# Fitting a nanobody to a Gaiavirus HTH binding protein

A tyrosine sits on a loop of the HTH binding protein from Gaiavirus, offering a broad ring to pack against and a hydroxyl for hydrogen bonding. That protein is our target, and the binder is a nanobody.

Target sequence: MPQFIDDPRWSTENVSKIMQHNGIHSPADLAKAIPISRATLYRAFGTNWSGRATERLVEAIAVRFRVPSYLLVKESPCSAPQPTKRPESGKRNRSGSRGDR

Starting nanobody: QVQLVESGGGSVQAGGSLRLSCVASGDTFSISVMGWFRQAPGKEREGVAALYKKFDIAYYADSVKGRFTVSLDNAKNTVYLQMNSLKPEDTALYYCAAAPDQGPSPLLQEFYDYWGQGTQVTVSA

Co-folded model of the target and the binder:
């Protein structure tokens, strides 16, 4: 469950790196890339990629820039990584090439 | 079909530094994350550091934060692990790993598809 039990905060460092990689220098630039208004983005990010994240915004950014959602937010107790191994041991992702694109 | 070759291991006294290198070859454009893992004698292999290649975003195990730094040279498809302030408990066989994508944690070995043979790091008291 990639859960937002309490409104998580943006991982400012990670978000900044992701935006820089994509040529996005401000929430106004981001508004040109995703279908969310400038006002909403400034409310969510302020002026320095910080603040509260909502599931909707996290998902929109993750889809647009093809990044895992957990890179965008700070860790919370509920979003902690899974246990060190899966319930069923055996072959993991052992197909020679992934094949999915 | 990615091959990973580690180098830079060796012996050093506590407090010293080493830099490990891992050169990736083959279908490297499909690789999204590279990580470093280690296995000390009698212990399970554990994640040490990982780097999301595209964004230069790094993660570290708590035991190495502030002492180890992972970095990438995109032109050479090489990831580095700079290890400073080494302690005897850092003694282990260090592995480089790579994956086209990874799950919820970049330090979980089960999400990595390709592995190197390992390079030994020995830290004496």
């Amino acid at each position: 469950m990639p859960q937002f039990i309490d409104d998580p905060r943006w991982s400012t460092e990670n978000v900044s790196k992701i935006m820089q990689h994509n040529g996005i220098h401000s929430p106004a630039d981001l508004a040109k890339a995703i279908p969310i208004s400038r006002a909403t983005l400034y409310r969510a990010f302020g002026t320095n990629w910080s603040g509260r994240a909502t599931e909707r915004l996290v998902e929109a950014i993750a889809v647009r820039f093809r990044v895992p959602s957990y890179l965008l937010v700070k860790e919370s107790p509920c979003s902690a990584p899974q246990p060190t191994k899966r319930p069923e041991s055996g072959k993991r992702n052992r197909s020679g090439s992934r094949g999915d694109r | 079909q990615v091959q990973l070759v580690e180098s830079g291991g060796g012996s050093v006294q506590a407090g010293g530094s080493l830099r490990l290198s891992c050169v990736a070859s083959g279908d490297t454009f499909s690789i999204s994350v590279m990580g470093w893992f280690r296995q000390a004698p009698g212990k399970e292999r554990e994640g040490v550091a990982a780097l999301y290649k595209k964004f230069d975003i790094a993660y570290y195990a708590d035991s190495v934060k502030g002492r180890f730094t992972v970095s990438l040279d995109n032109a050479k498809n090489t990831v580095y692990l700079q290890m400073n302030s080494l302690k005897p408990e850092d003694t282990a066989l260090y592995y480089c790993a790579a994956a086209p994508d990874q799950g919820p944690s970049p330090l979980l070995q089960e999400f990595y598809d390709y592995w190197g043979q390992g390079t030994q790091v020995t830290v004496s008291a």

Every structure and binding outcome here is computed, and none is measured. Residues are numbered sequentially along each chain, without an antibody numbering scheme. Each variant is built on the working design, the best one so far.

## CDR3, CDR2 and the target's tyrosine loop

D101V, in CDR3, is likely a wash for binding. The starting nanobody has no reliable placement on the target, and trading its charged aspartate for a greasy valine doesn't supply one. Asp101 stays.

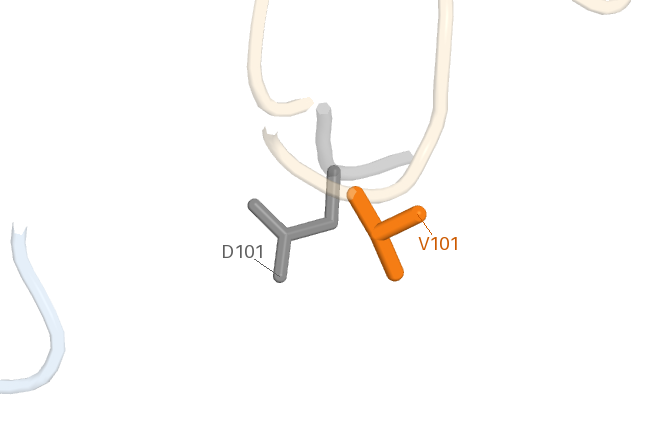
D101V, with the old binder laid onto the new pose, the old side chain gray and the new one orange; target residues are blue in close-ups, but none is near enough here. Dashes in these pictures mark polar contacts in a single prediction; the discussion ignores those that don't recur across predictions.

If the binder undergoes Y52F+Q102N, the complex is predicted to form more readily. A defined pose appears, with Phe52 in CDR2 against the target's Tyr70 and Leu71, and Asn102 in CDR3 against its Pro68. Shedding a hydroxyl may suit this hydrophobic patch, though the credit can't be divided between the mutations. Both enter the working design.

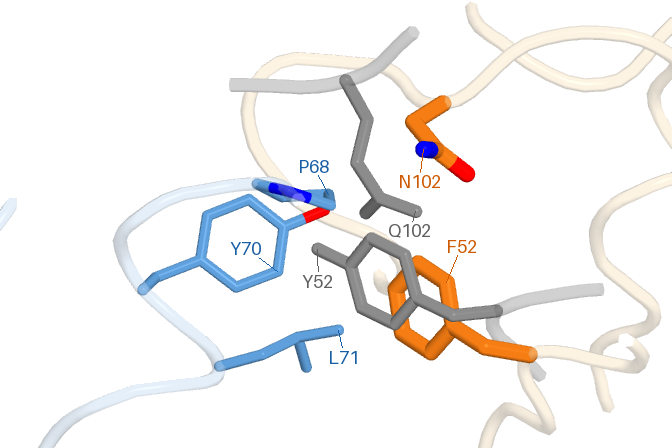
Y52F+Q102N beside target Pro68, Tyr70 and Leu71.

## CDR2 and the target helix

Next to the working design, the F55Y variant is expected to bind better. This CDR2 ring still lies against target Ile18, His21 and Val67, but the pose adjusts and it now hydrogen bonds to the target's Asn22 and Phe65 backbone. Tyrosine seems to suit a greasy surface with polar groups at its edge, and it is kept.

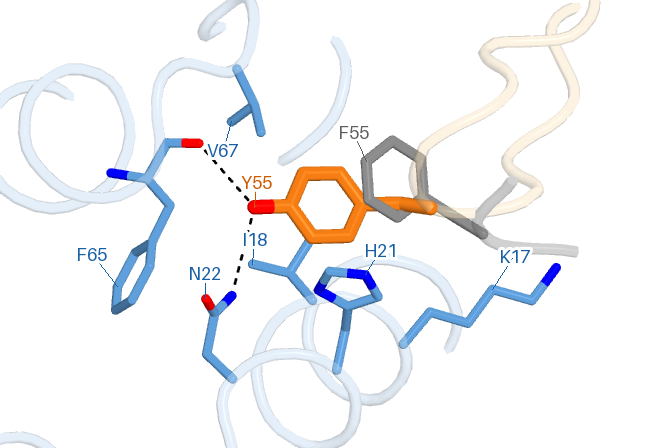
F55Y among target Ile18, His21, Asn22, Phe65 and Val67.

Y55V+D56Y+P106G+L108Y, spanning CDR2 and CDR3, strongly disfavors predicted binding. Beforehand, Tyr55 sits against the helix, the Asp56 backbone hydrogen bonds to target Lys17, and Pro106 and Leu108 touch target Tyr70 and Pro83, respectively. Afterward there is no dependable pose, and no single mutation can be blamed.

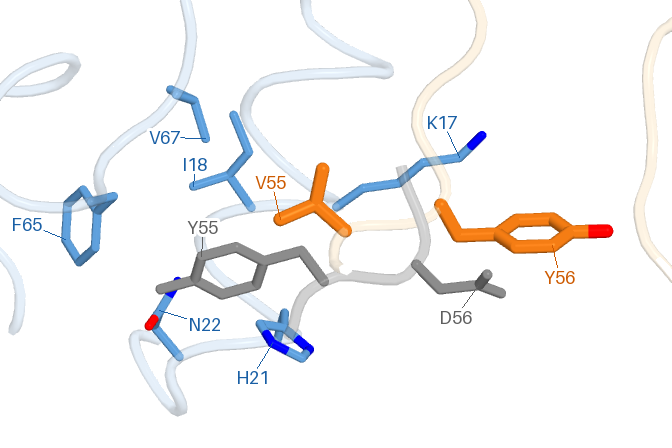
Y55V+D56Y with target Lys17, Ile18, His21, Asn22, Phe65 and Val67.

I57Y+P106F is likely a major setback. Ile57 in CDR2 normally nestles against target Asn14, Ile18 and Leu71, while Pro106 rests on target Tyr70. With aromatic rings at both positions the binder finds no clear placement, perhaps because one or both are too bulky.

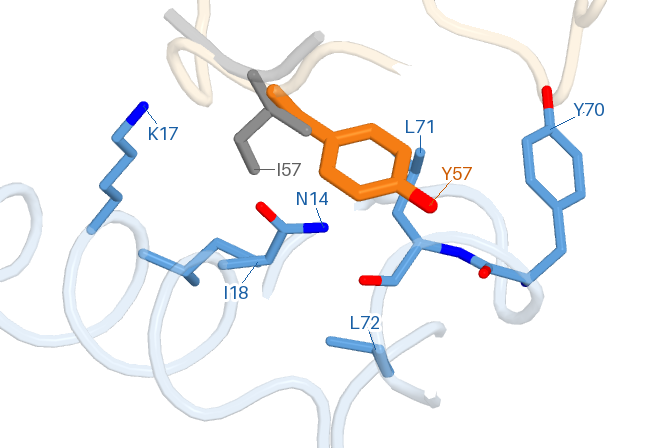
I57Y, laid onto the earlier pose, near target Asn14, Ile18, Tyr70 and Leu71.

With I57T, the complex is expected to form far less readily. Threonine branches like isoleucine but is smaller and more polar, and the defined pose disappears. In this working design, the hydrophobic contact with target Ile18 and Leu71 may be hard to spare, and Ile57 stays.

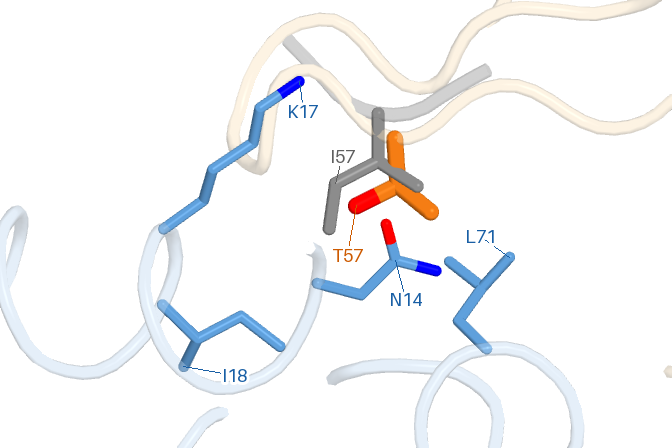
I57T, laid onto the earlier pose, with target Asn14, Lys17, Ile18 and Leu71.

## Around the target's Tyr70, Leu71 and Pro83

The Y59H variant is modelled to bind worse than the working design. Tyr59 in CDR2 leans on target Tyr70 and Leu71, whereas histidine only grazes Leu71 in a shifted pose. The smaller, more polar ring probably covers this patch less well.

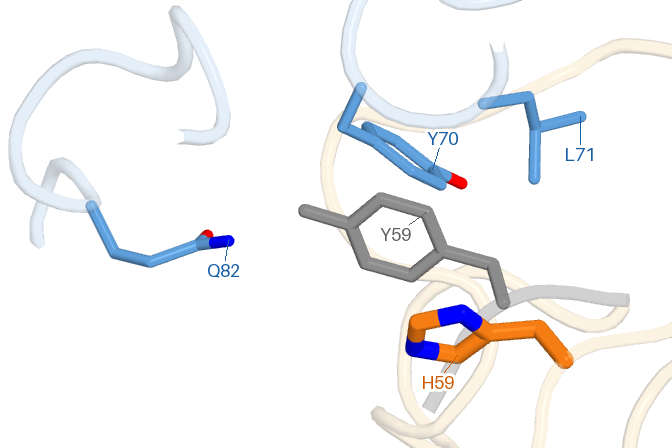
Y59H beside target Tyr70, Leu71 and Gln82.

F52L in CDR2 heavily disfavors computed binding. Phe52 lies across target Pro68, Tyr70 and Leu71, and with leucine no trustworthy pose remains. Hydrophobicity alone seems insufficient, which suggests that the flat ring matters.

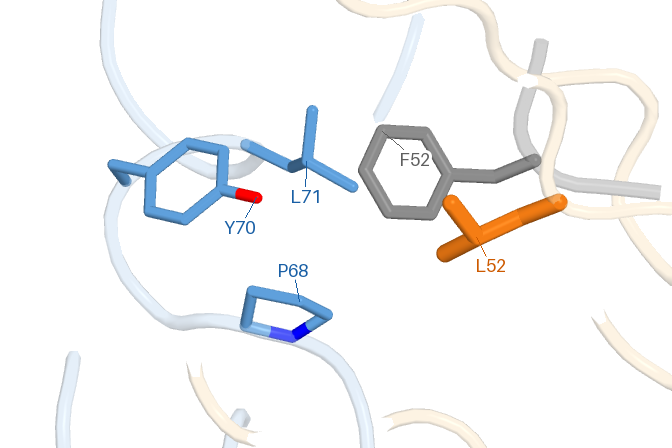
F52L facing target Pro68, Tyr70 and Leu71.

L108T likely makes little difference. Leu108 in CDR3 touches target Pro83, while threonine holds no lasting contact as the pose moves. That contact appears dispensable, but with nothing gained, the working design keeps leucine.

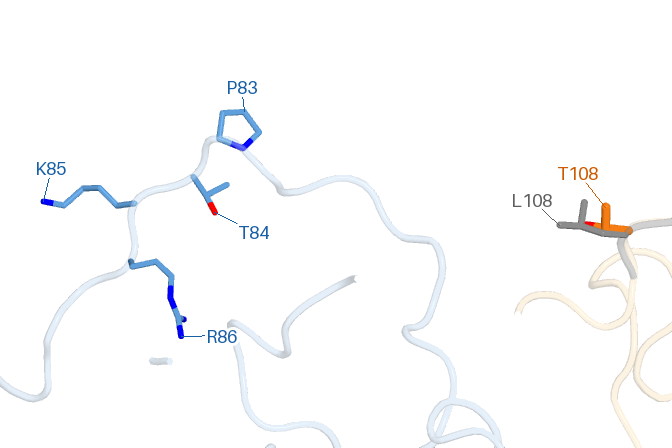
L108T near target Pro83, Thr84, Lys85 and Arg86.

If the binder takes on F52W, the complex is predicted to form less readily. Tryptophan meets the same target residues as phenylalanine, Pro68, Tyr70 and Leu71, so the contacts alone don't explain the loss. The pose does move, possibly to accommodate the larger ring. Phe52 stays.

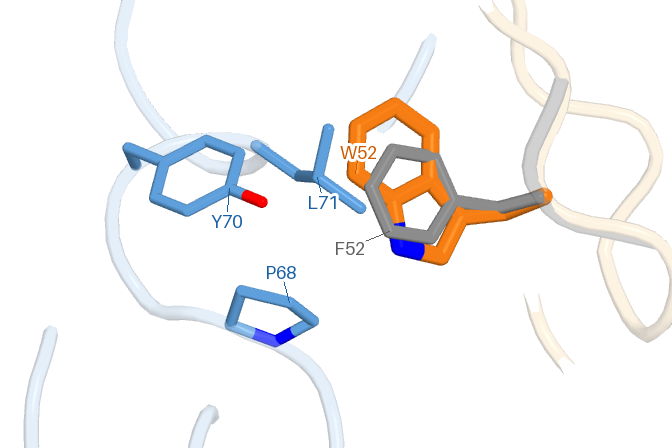
F52W facing target Pro68, Tyr70 and Leu71.

## Where CDR2 and CDR3 meet the helix and loop

Compared with the working design, the Y55T variant is expected to bind far worse. Threonine has a hydroxyl too, but the binder no longer settles into a clear pose. It is probably too short to cover target Ile18, His21 and Val67 or to reach tyrosine's hydrogen bond partners.

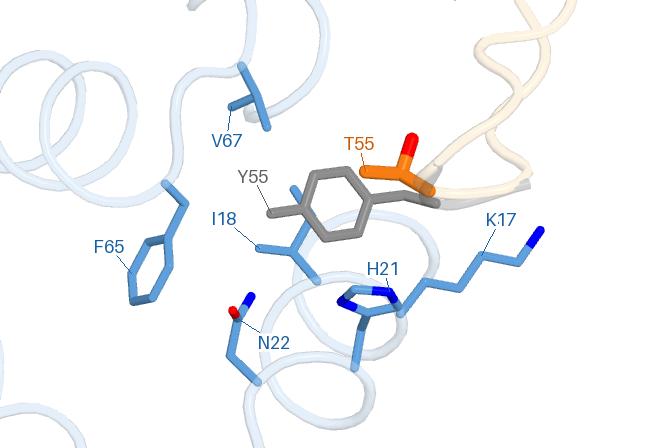
Y55T, laid onto the earlier pose, among target Ile18, His21, Asn22, Phe65 and Val67.

G103P in CDR3 favors predicted binding. Glycine only brushes target Tyr70, while proline, in an adjusted pose, hydrogen bonds to it through the backbone. Proline restricts backbone motion and may hold its carbonyl where it can accept that bond. Pro103 joins the working design.

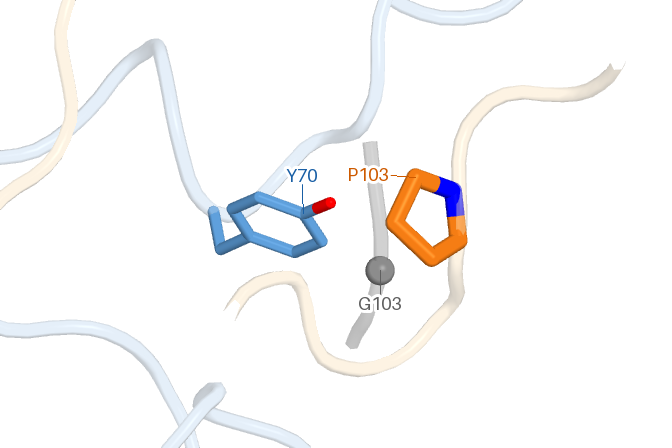
G103P beside target Tyr70.

I57T, now in the presence of Pro103, is likely a large step back. Isoleucine's packing against target Asn14, Ile18 and Leu71 again gives way to an undefined pose, so the CDR3 proline apparently doesn't compensate.

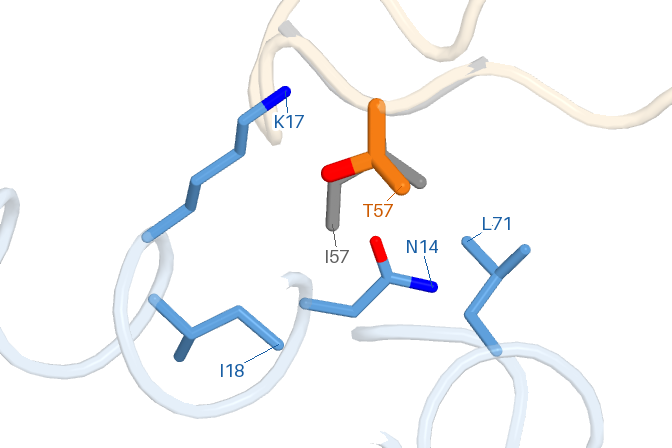
I57T, laid onto the earlier pose, near target Asn14, Lys17, Ile18 and Leu71.

With Y55F, the complex is expected to form much less readily. The ring still meets target Ile18, His21 and Val67, but the hydrogen bonds to the target's Asn22 and Phe65 backbone vanish. The binder shifts, and its Ile57 picks up a contact with target Lys17. Since only a hydroxyl is removed, this reversal is good evidence for that group's value. Tyr55 stays.

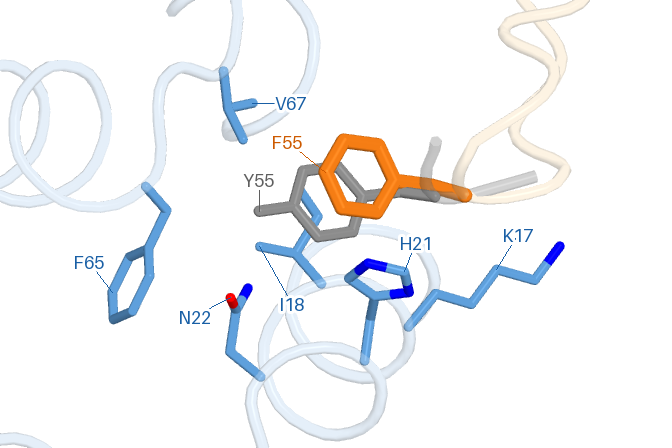
Y55F among target Ile18, His21, Asn22, Phe65 and Val67.

## Across the CDR loops

Next to the working design, the F52W+D56T+N102R+S105P variant is predicted to bind far worse. In a shifted pose, Trp52 keeps target Pro68 and Leu71 but trades Tyr70 for Val67. Thr56 retains the backbone hydrogen bond to target Lys17, Arg102 loses asparagine's contact with target Pro68, and position 105 goes from skimming target Gln82 to skimming Tyr70. The binder's Pro103 also loses its hydrogen bond to Tyr70. A looser hold on that loop may explain the result, though no mutation is isolated.

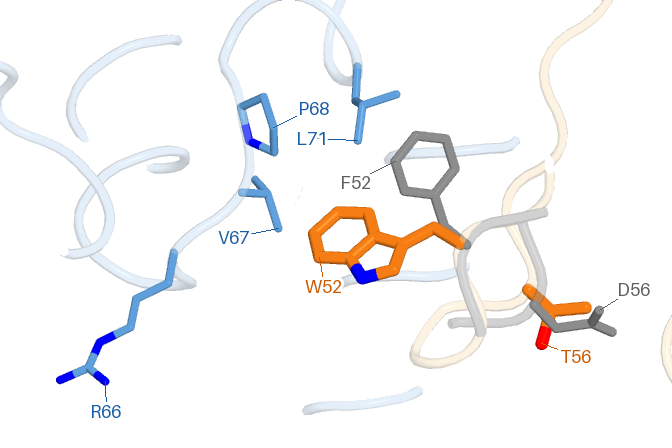
F52W+D56T, with the old binder laid onto the new pose, near target Arg66, Val67, Pro68 and Leu71.

M34L+I57T+A58S+D101R, spread over all three CDRs, favors computed binding. Thr57 packs against target Asn14, Ile18 and Leu71 as isoleucine does, and Ser58 makes a backbone hydrogen bond to Asn14 where alanine has no stable contact. Positions 34 and 101 make no lasting contact before or after.

As the pose shifts, the binder's Asp56 gains a salt bridge with target Lys17. Its Tyr55 adds packing against target Asn22, and its Lys54 replaces Tyr55 in bonding to the target's Phe65 backbone. I57T alone is twice predicted to be very harmful, so its companions apparently change what the position tolerates, though which of them does so is unknown. All four mutations are kept.

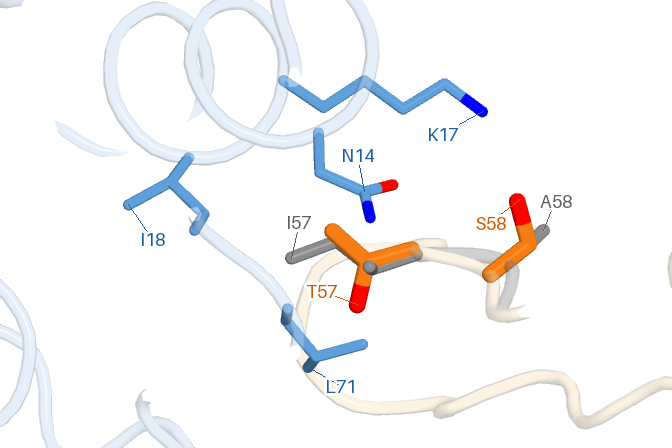
I57T+A58S, with the old binder laid onto the new pose, beside target Asn14, Lys17, Ile18 and Leu71.

F111Y is likely a wash. Neither ring at this CDR3 position stays in contact with the target, so the added hydroxyl has no evident partner there. Phe111 remains.

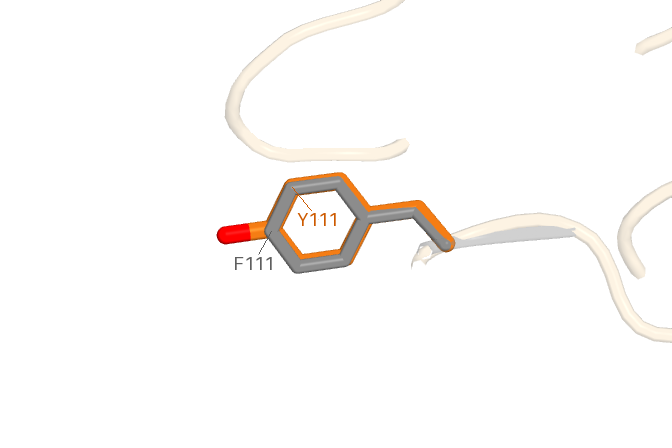
F111Y, with the old binder laid onto the new pose and no target residue close enough to draw.

## The whole interface

The best design overall carries M34L+Y52F+F55Y+I57T+A58S+D101R+Q102N+G103P. It is predicted to bind far better than the starting nanobody, with a confidently modelled interface.

Final sequence: QVQLVESGGGSVQAGGSLRLSCVASGDTFSISVLGWFRQAPGKEREGVAALFKKYDTSYYADSVKGRFTVSLDNAKNTVYLQMNSLKPEDTALYYCAAAPRNPPSPLLQEFYDYWGQGTQVTVSA

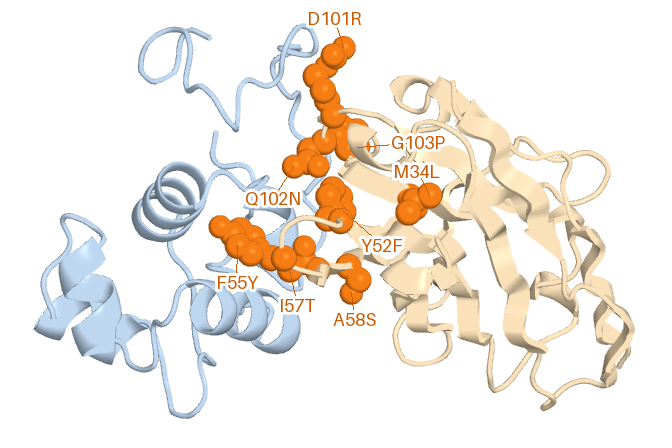
The final complex, with the target pale blue, the binder pale orange and side chains that differ from the start as orange spheres.

The predictions favor a binder whose CDR2 bridges the target's helix and tyrosine loop. On the helix side, binder position 55 wants tyrosine, with a ring for target Ile18, His21 and Val67 and a hydroxyl for Asn22. Phenylalanine and threonine both fall short. Nearby, Asp56 pairs with target Lys17, and the Ser58 backbone bonds to target Asn14. Position 57 suits a compact, branched side chain: isoleucine, or threonine when accompanied by M34L+A58S+D101R.

On the loop side, target Tyr70 and Leu71 favor aromatic partners of a particular size: phenylalanine over leucine or tryptophan at binder position 52, and tyrosine over histidine at 59. CDR3 adds Asn102 against target Pro68, with Pro103 and Pro106 at target Tyr70, while the binder's framework Lys65 hydrogen bonds to the backbone of target Lys74.

The single mutations tried at binder positions 101, 108 and 111 change little. What the predictions argue against is resizing the CDR2 rings, removing the Tyr55 hydroxyl, or introducing Thr57 on its own.